# Fitting an antibody to ThiS

How does an antibody grip a surface that mixes acids and amides with oily side chains? Covering hydrocarbon is usually favorable, but a polar group stripped of water needs a new partner. That is the problem posed by this site on the thiamine biosynthesis protein ThiS from Ruminobacter.

The target sequence: MIVFVNDEKVETSASSLEELLSGLQGLPEYYSVAVNDEIVPRGTYASCVLKENDCITVFAFMQGG

The starting antibody Fv: VH: QVQLVQSGAEVKKPGASVKVSCKAFGYTSRGYSIHWVRQAPGQGLEWVGWISLNRDHSNYAQKFQGRVTMTRDTSISTAYMELSRLRSDDTAVYYCARRLPGHPSLAIWGQGTMVTVSS VL: DIQMTQSPSSVSASVGDRVTIACRASESIEFFLNWYQQRPGKAPQLLIYAASNLQSGVPSRFSGSGSGTDFTLTINSLQPEDFATYYCQQYISGNTTFGGGTKLEIK

This is the structural model for those sequences.
Amino acid sequence: MIVFVNDEKVETSASSLEELLSGLQGLPEYYSVAVNDEIVPRGTYASCVLKENDCITVFAFMQGG
Amino acid sequence: QVQLVQSGAEVKKPGASVKVSCKAFGYTSRGYSIHWVRQAPGQGLEWVGWISLNRDHSNYAQKFQGRVTMTRDTSISTAYMELSRLRSDDTAVYYCARRLPGHPSLAIWGQGTMVTVSS
Amino acid sequence: DIQMTQSPSSVSASVGDRVTIACRASESIEFFLNWYQQRPGKAPQLLIYAASNLQSGVPSRFSGSGSGTDFTLTINSLQPEDFATYYCQQYISGNTTFGGGTKLEIK
Repeated sequence: MIVFVNDEKVETSASSLEELLSGLQGLPEYYSVAVNDEIVPRGTYASCVLKENDCITVFAFMQGG
Repeated sequence: QVQLVQSGAEVKKPGASVKVSCKAFGYTSRGYSIHWVRQAPGQGLEWVGWISLNRDHSNYAQKFQGRVTMTRDTSISTAYMELSRLRSDDTAVYYCARRLPGHPSLAIWGQGTMVTVSS
Repeated sequence: DIQMTQSPSSVSASVGDRVTIACRASESIEFFLNWYQQRPGKAPQLLIYAASNLQSGVPSRFSGSGSGTDFTLTINSLQPEDFATYYCQQYISGNTTFGGGTKLEIK
């Protein structure tokens, strides 16, 4: 299926957000995720089912030094 | 350059409905939500809801459930908010706003649409 | 819904002063907190995202801090253009909410 990660087209066989994220390269050490502008709680990525043309936004947390 | 341009001011009587439009310019990306936020005169910002542009999905603040409908026409990059059964305390400026790609926050705001509800 | 409480509701200050504005969430919102500036008659403008990240083009005299339930916006050395109303916003859930605002007035 086709999804969009930070506006970049991604072709994937993943069915869940967890699967998609595990296959991505270059993710920041600490991040959060929204699917179609809805924040996905971190413990629920495996239960978040992807659909064709979903827009996934990955954003970094700010970290203390 | 990304812009959101809203429809013009509206004057309505109590009990009527209003439909405000929000047209996006300067994007090629899709899959963004349009958020609607209102501000009564002299008051703070109040979130009304959002509509996804790539799915037929919307989410409304509980206060507006049953009175607000958000729709879209992706062929003209336009989102709509319709508020029904208007009452005087619905008088406000209504803003549309959205995220930029990869950005967690509402970075792009429309100019606002004044909706006045008076008898 | 998560309640966002801002304090104070208004503050009077002089150019050059340091001002601190507080925002408290009714439950943990981790770092999912934005700050907006709104000048009279204008749409809000994003200042700070993810509690402490300065939006592009925002002067370095603005800073944000906090996590969990307690958050602070600080403006060092106020300028005339900083007299405006400031809003926090949580976005940890699909139903985002704003604080009640803090009006910053010239003394």

Antibody residues are marked heavy or light, all others belong to ThiS, and numbering runs sequentially along each chain. Every structure and outcome here is a computed prediction, not a measurement.

## 1. Heavy G102Q and light E30Y

Is binding lost with heavy G102Q and light E30Y? Yes, it is predicted to decline against the start, our first baseline. Heavy Gly102 in CDR-H3 grazes Asn6, Thr57 and Phe59, while light Glu30 in CDR-L1 forms a salt bridge with Arg42. The candidate cannot be placed reliably, and we cannot separate the two mutations.

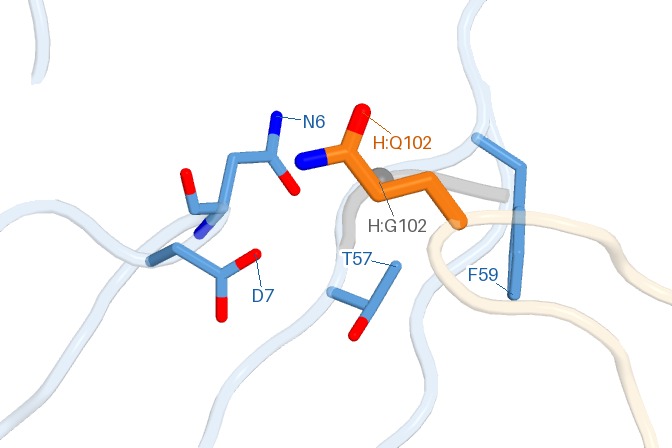
Heavy G102Q beside target Asn6, Thr57 and Phe59, with the old side chain gray, the new orange and the target's residues blue. Only one of the repeated predictions is pictured each time, with dashes for its possible hydrogen bonds; the description keeps to bonds found in a majority of the models.

## 2. Heavy R30I and H57D

Would heavy R30I with H57D be expected to raise or lower binding? Raise it, most likely, so both enter the baseline. In CDR-H1, isoleucine rests against Phe4 as arginine did, but without a charge. In CDR-H2, aspartate gives up histidine's faint contact with Glu38. Heavy Arg55 also gains a hydrogen bond to Asn36. Either mutation could be responsible.

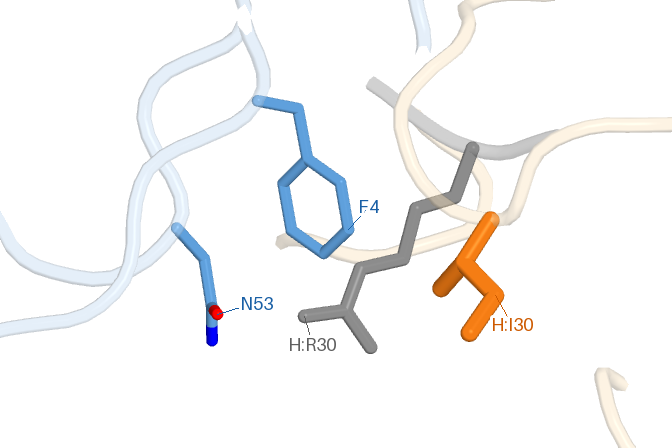
Heavy R30I beside target Phe4 and Asn53.

## 3. Heavy S52N

Does heavy S52N outperform the baseline? No, predicted performance is on par, and serine stays. This CDR-H2 position, previously without a steady partner, now hydrogen-bonds to Asn36. Heavy Arg55 loses its own bond there, suggesting an even trade.

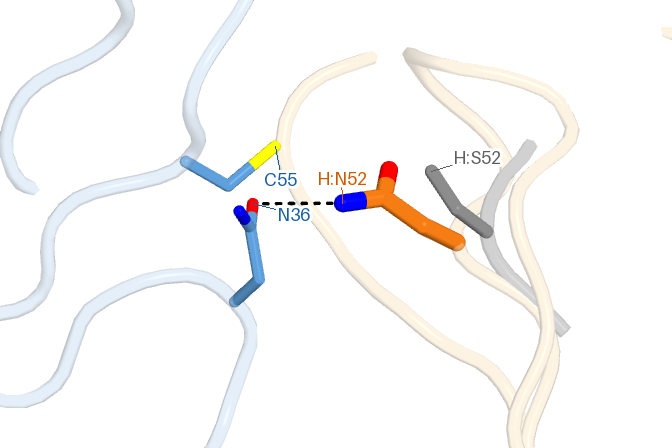
Heavy S52N beside target Asn36 and Cys55.

## 4. Heavy Y27F and light F32R

Can you tell me whether heavy Y27F with light F32R binds more tightly or more loosely? Far more loosely, the prediction says. Heavy Tyr27 in CDR-H1 only brushes Asp7, whereas light Phe32 in CDR-L1 lies against Ser32, Ile39 and Phe59. A charge on that largely oily patch is plausibly costly, but with two mutations and no dependable structure, this remains a guess.

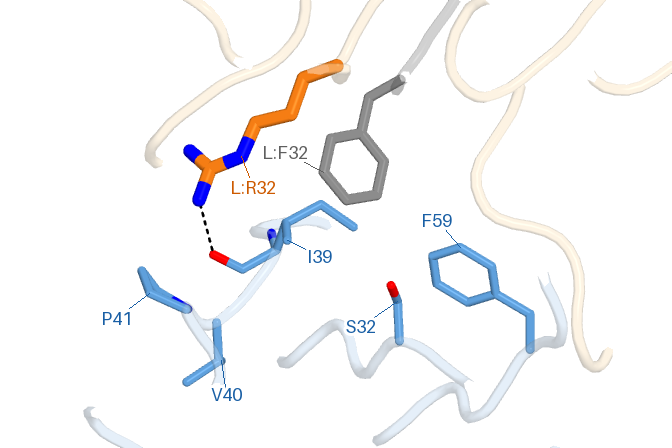
Light F32R beside target Ser32, Ile39 and Phe59.

## 5. Light F32H

Is the light F32H version a better binder than the baseline? No, it is predicted to be poorer. Histidine only skims Ser32 and Ile39 and loses Phe59. The smaller, more polar ring apparently covers this patch less well.

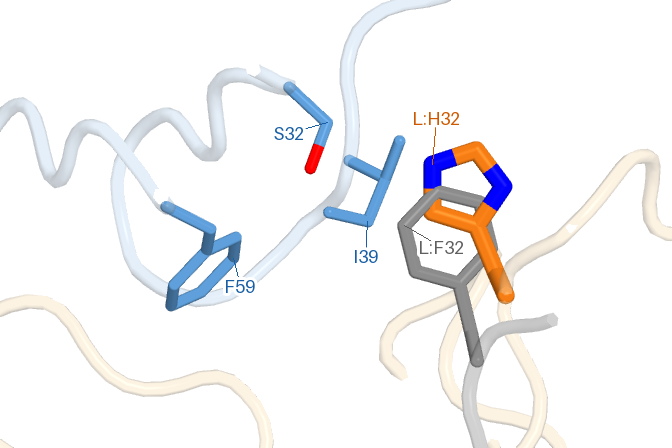
Light F32H beside target Ser32, Ile39 and Phe59.

## 6. Heavy Y32L

Do we lose binding with heavy Y32L? No, predicted binding is preserved. This CDR-H1 tyrosine makes marginal contact with Asp7 and Cys55, and leucine keeps only the latter. Little seems to be at stake, and the baseline stands.

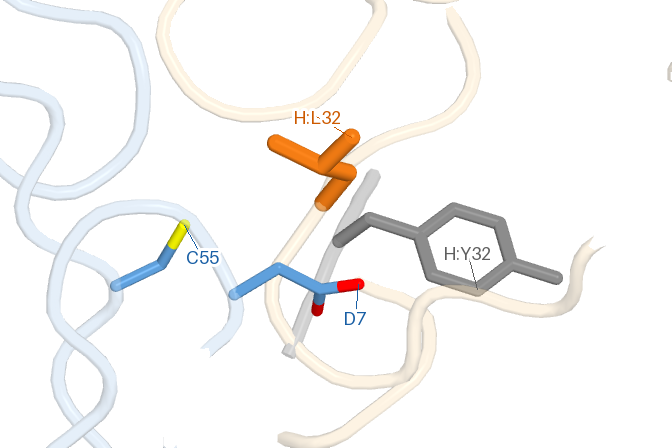
Heavy Y32L beside target Asp7 and Cys55.

## 7. Light F31Y

Should light F31Y raise or lower binding? Neither; we expect it unchanged, and phenylalanine stays. The CDR-L1 ring still meets Phe61 and adds a hydrogen bond to target Ser32. Heavy Ser29 loses one to Asp7, perhaps offsetting it.

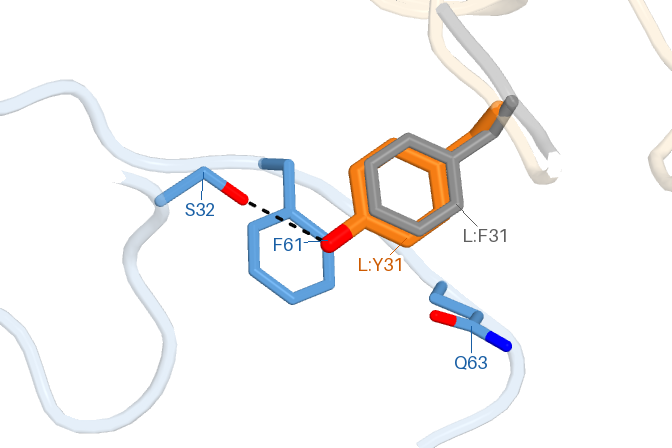
Light F31Y beside target Ser32, Phe61 and Gln63.

## 8. Heavy R99N

Is it fair to say that heavy R99N outperforms the baseline? No, it underperforms in the model. This CDR-H3 arginine forms a salt bridge with Asp37 and a hydrogen bond to Thr57. Short, neutral asparagine hardly reaches Asp37, so both length and charge probably matter.

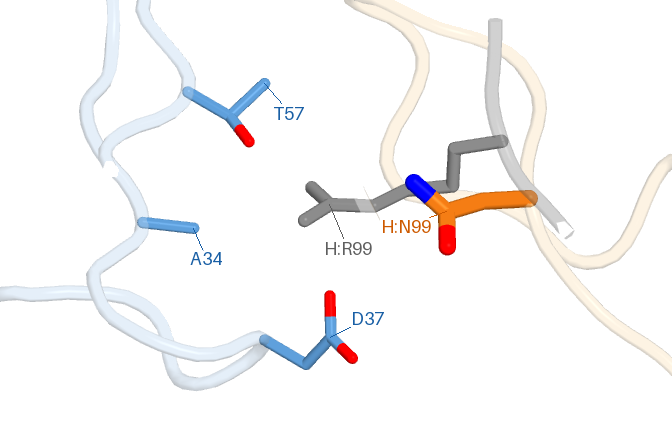
Heavy R99N beside target Asp37 and Thr57.

## 9. Heavy N54A

Would you say heavy N54A binds more tightly or more loosely? More tightly, as modelled, and it joins the baseline. This CDR-H2 position surrenders a hydrogen bond to the Asn53 backbone and sets a methyl group against Phe4, while heavy Trp50 gains contact with Asn36. Nonpolar packing may be worth more here than a bond that water could also supply.

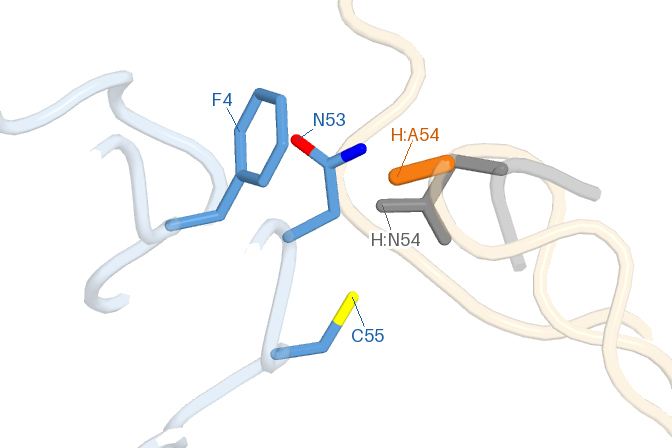
Heavy N54A beside target Phe4, Asn53 and Cys55.

## 10. Heavy P104V

Help me check this one: does heavy P104V make a better binder? No, a poorer one is predicted. Valine keeps proline's contact with Phe59 and adds Thr57, so the contacts do not explain the decline. Proline's rigid ring may help shape CDR-H3.

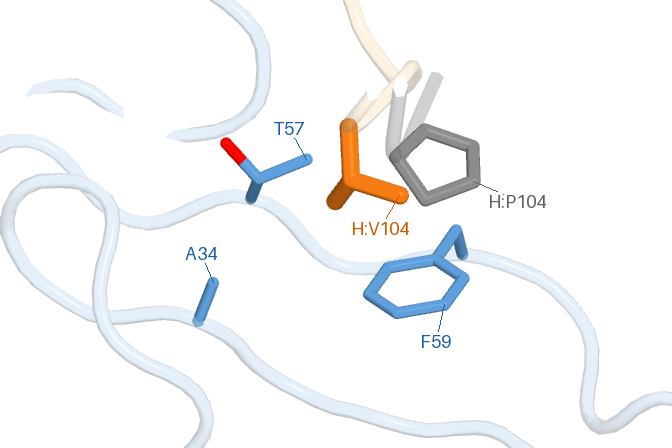
Heavy P104V beside target Thr57 and Phe59.

## 11. Heavy S33L

Is binding lost with heavy S33L? No, a gain is predicted, and we carry it forward. Serine in CDR-H1 hydrogen-bonds to Asp37; leucine instead nestles against Asn36, Asp37 and Cys55. It probably fills space that serine leaves open, while heavy Arg99 remains available to pair with the acid.

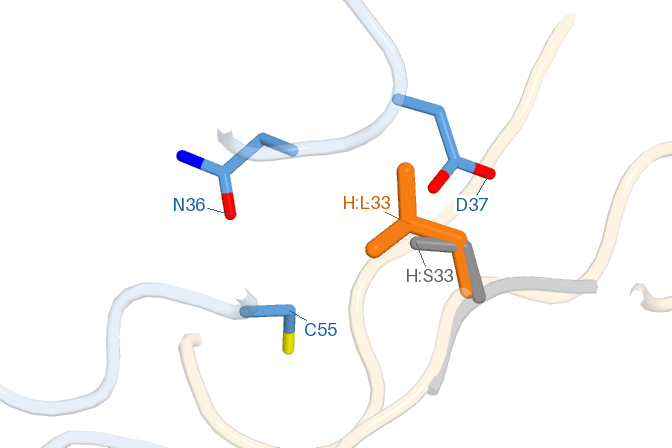
Heavy S33L beside target Asn36, Asp37 and Cys55.

## 12. Heavy S52D

Relative to this baseline, would heavy S52D raise or lower binding? Lower it sharply, according to the model. Serine grazes Cys55, and aspartate adds only a faint touch on Asn36, while heavy Arg55 loses its packing on Lys51 and its bond to the Glu52 backbone. An unpaired carboxylate facing an already acidic site is a plausible cause.

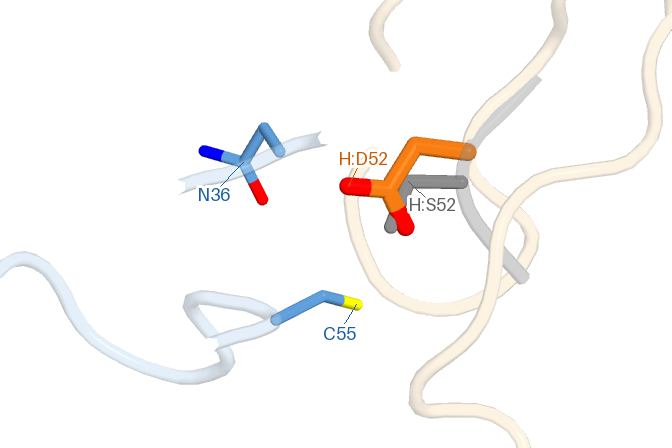
Heavy S52D beside target Asn36 and Cys55.

## 13. Heavy S52N and P104I

Do heavy S52N and P104I together outperform the baseline? No, they are predicted to underperform. Asparagine gains hydrogen bonds to Asn36 and the Asn53 backbone, and isoleucine retains contact with Phe59, so the contacts offer no explanation. The earlier single mutations cast suspicion on losing proline, without proving it.

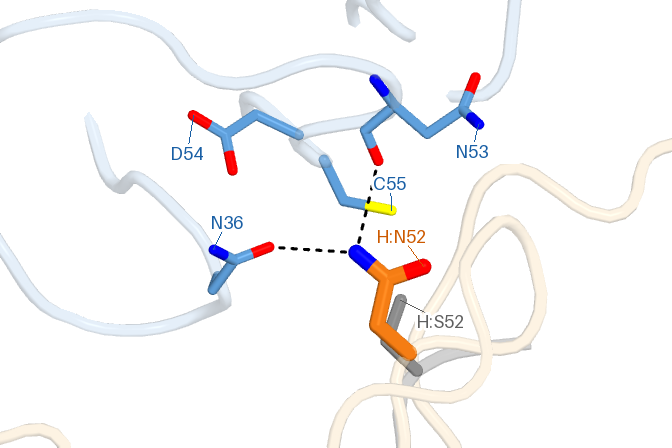
Heavy S52N beside target Asn36, Asn53 and Cys55.

## 14. Heavy G102L

Does heavy G102L bind more tightly or more loosely? Neither; it is expected to bind about as well, and glycine stays. Leucine exchanges several glancing contacts for firmer packing against Asn6. This position can apparently accommodate bulk without profiting from it.

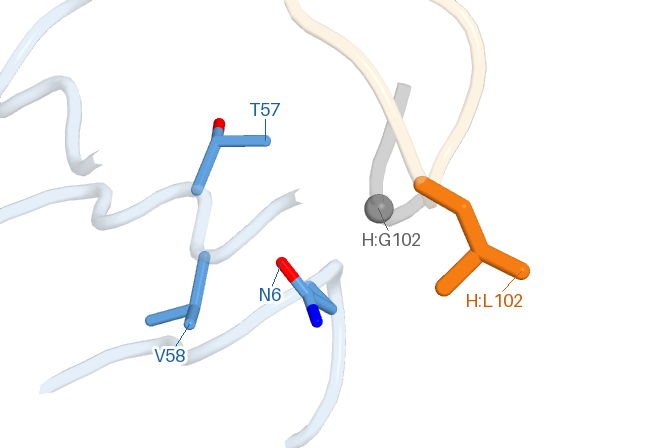
Heavy G102L beside target Asn6, Thr57 and Val58.

## 15. Light G94A

Is the light G94A candidate a better binder? No, the two are computed to be on par, so the baseline holds. Where glycine in CDR-L3 only brushes Asp37 and Glu38, alanine packs against both and hydrogen-bonds to them through its backbone. The cost of displacing water from these acids may cancel the benefit.

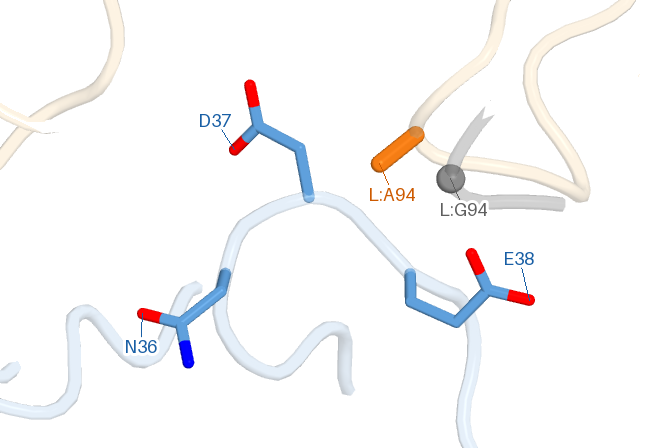
Light G94A beside target Asp37 and Glu38.

## 16. Heavy G31F and R55N

Do we lose binding with heavy G31F and R55N? Yes, predicted binding declines. Phenylalanine in CDR-H1 presses on Phe4 and Asp7, which glycine scarcely reaches. Asparagine in CDR-H2 bonds to the Asn53 backbone but forfeits arginine's salt bridge with Asp54 and its bond to the Glu52 backbone. Those losses may outweigh relief from the like charge of Lys51, although the new ring could also be responsible.

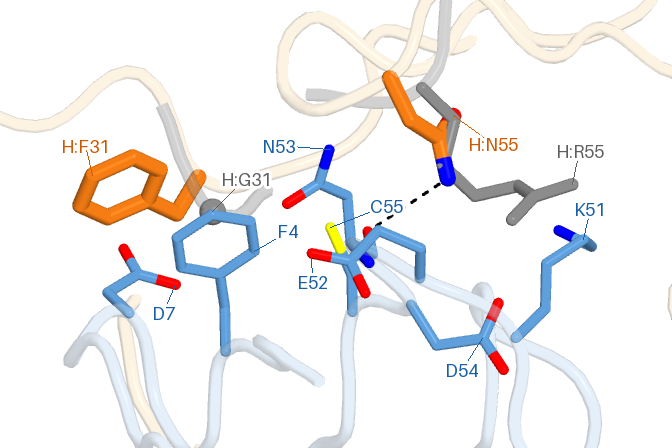
Heavy G31F and R55N beside target Phe4, Asp7, Lys51, Asn53 and Asp54.

## 17. Light N53Y

Would you expect light N53Y to raise or lower binding? Neither; modelled binding stays level, and we keep asparagine. This CDR-L2 position trades packing and a backbone hydrogen bond at Met62 for ring contact with Phe61, seemingly of similar value.

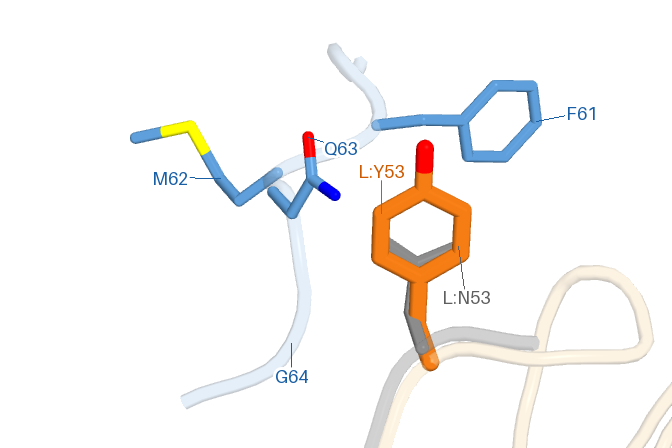
Light N53Y beside target Phe61 and Met62.

## 18. Light F32Y

Can we say that light F32Y outperforms the baseline? No, predicted performance is comparable, and phenylalanine stays. Tyrosine preserves the packing against Ser32, Ile39 and Phe59 and adds a hydrogen bond to that serine. Set beside histidine and arginine, it suggests that the six-membered aromatic ring is what counts.

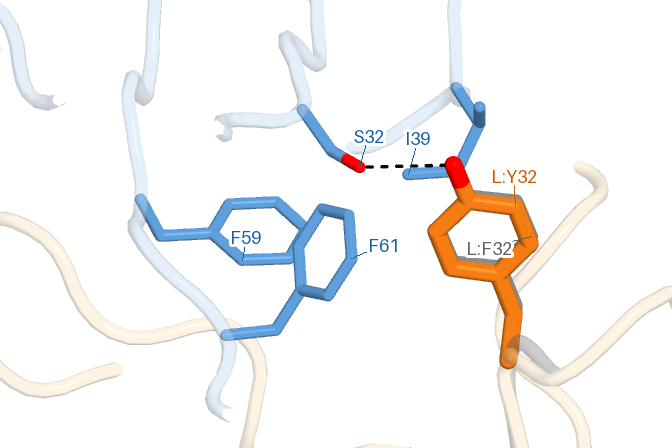
Light F32Y beside target Ser32, Ile39 and Phe59.

## What does ThiS want from a binder?

The best design carries heavy R30I, S33L, N54A and H57D. It is predicted to bind far better than the start, with a confidently modelled interface.

Its sequence: VH: QVQLVQSGAEVKKPGASVKVSCKAFGYTSIGYLIHWVRQAPGQGLEWVGWISLARDDSNYAQKFQGRVTMTRDTSISTAYMELSRLRSDDTAVYYCARRLPGHPSLAIWGQGTMVTVSS VL: DIQMTQSPSSVSASVGDRVTIACRASESIEFFLNWYQQRPGKAPQLLIYAASNLQSGVPSRFSGSGSGTDFTLTINSLQPEDFATYYCQQYISGNTTFGGGTKLEIK

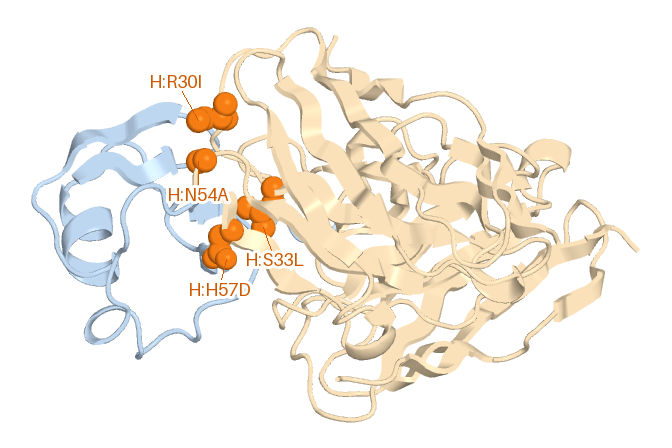
The whole final complex, with the target pale blue, the binder pale orange and the side chains that differ from the start as orange spheres.

The predictions favor aliphatic side chains on the heavy-chain side: Ala54 against target Phe4, and Leu33 over target Asn36, Asp37 and Cys55. Heavy Ile30 also covers Phe4, though its contribution cannot be separated from that of heavy Asp57. Around Ile39, Phe59 and Phe61 they favor rings, with phenylalanine or tyrosine at light positions 31 and 32 and proline at heavy 104.

They also favor long, positive partners for the target's acids. The clearest case is heavy Arg99 with Asp37. Heavy Arg55 with Asp54 has less direct support, and heavy Arg98 with Asp7 appears in the final model but is untested.

They disfavor an acid at heavy 52, histidine and probably arginine at light 32, and branched replacements for heavy Pro104. Nor do they reliably reward extra hydrogen bonds: both single mutations that improve predicted binding exchange a side-chain hydrogen bond for nonpolar packing.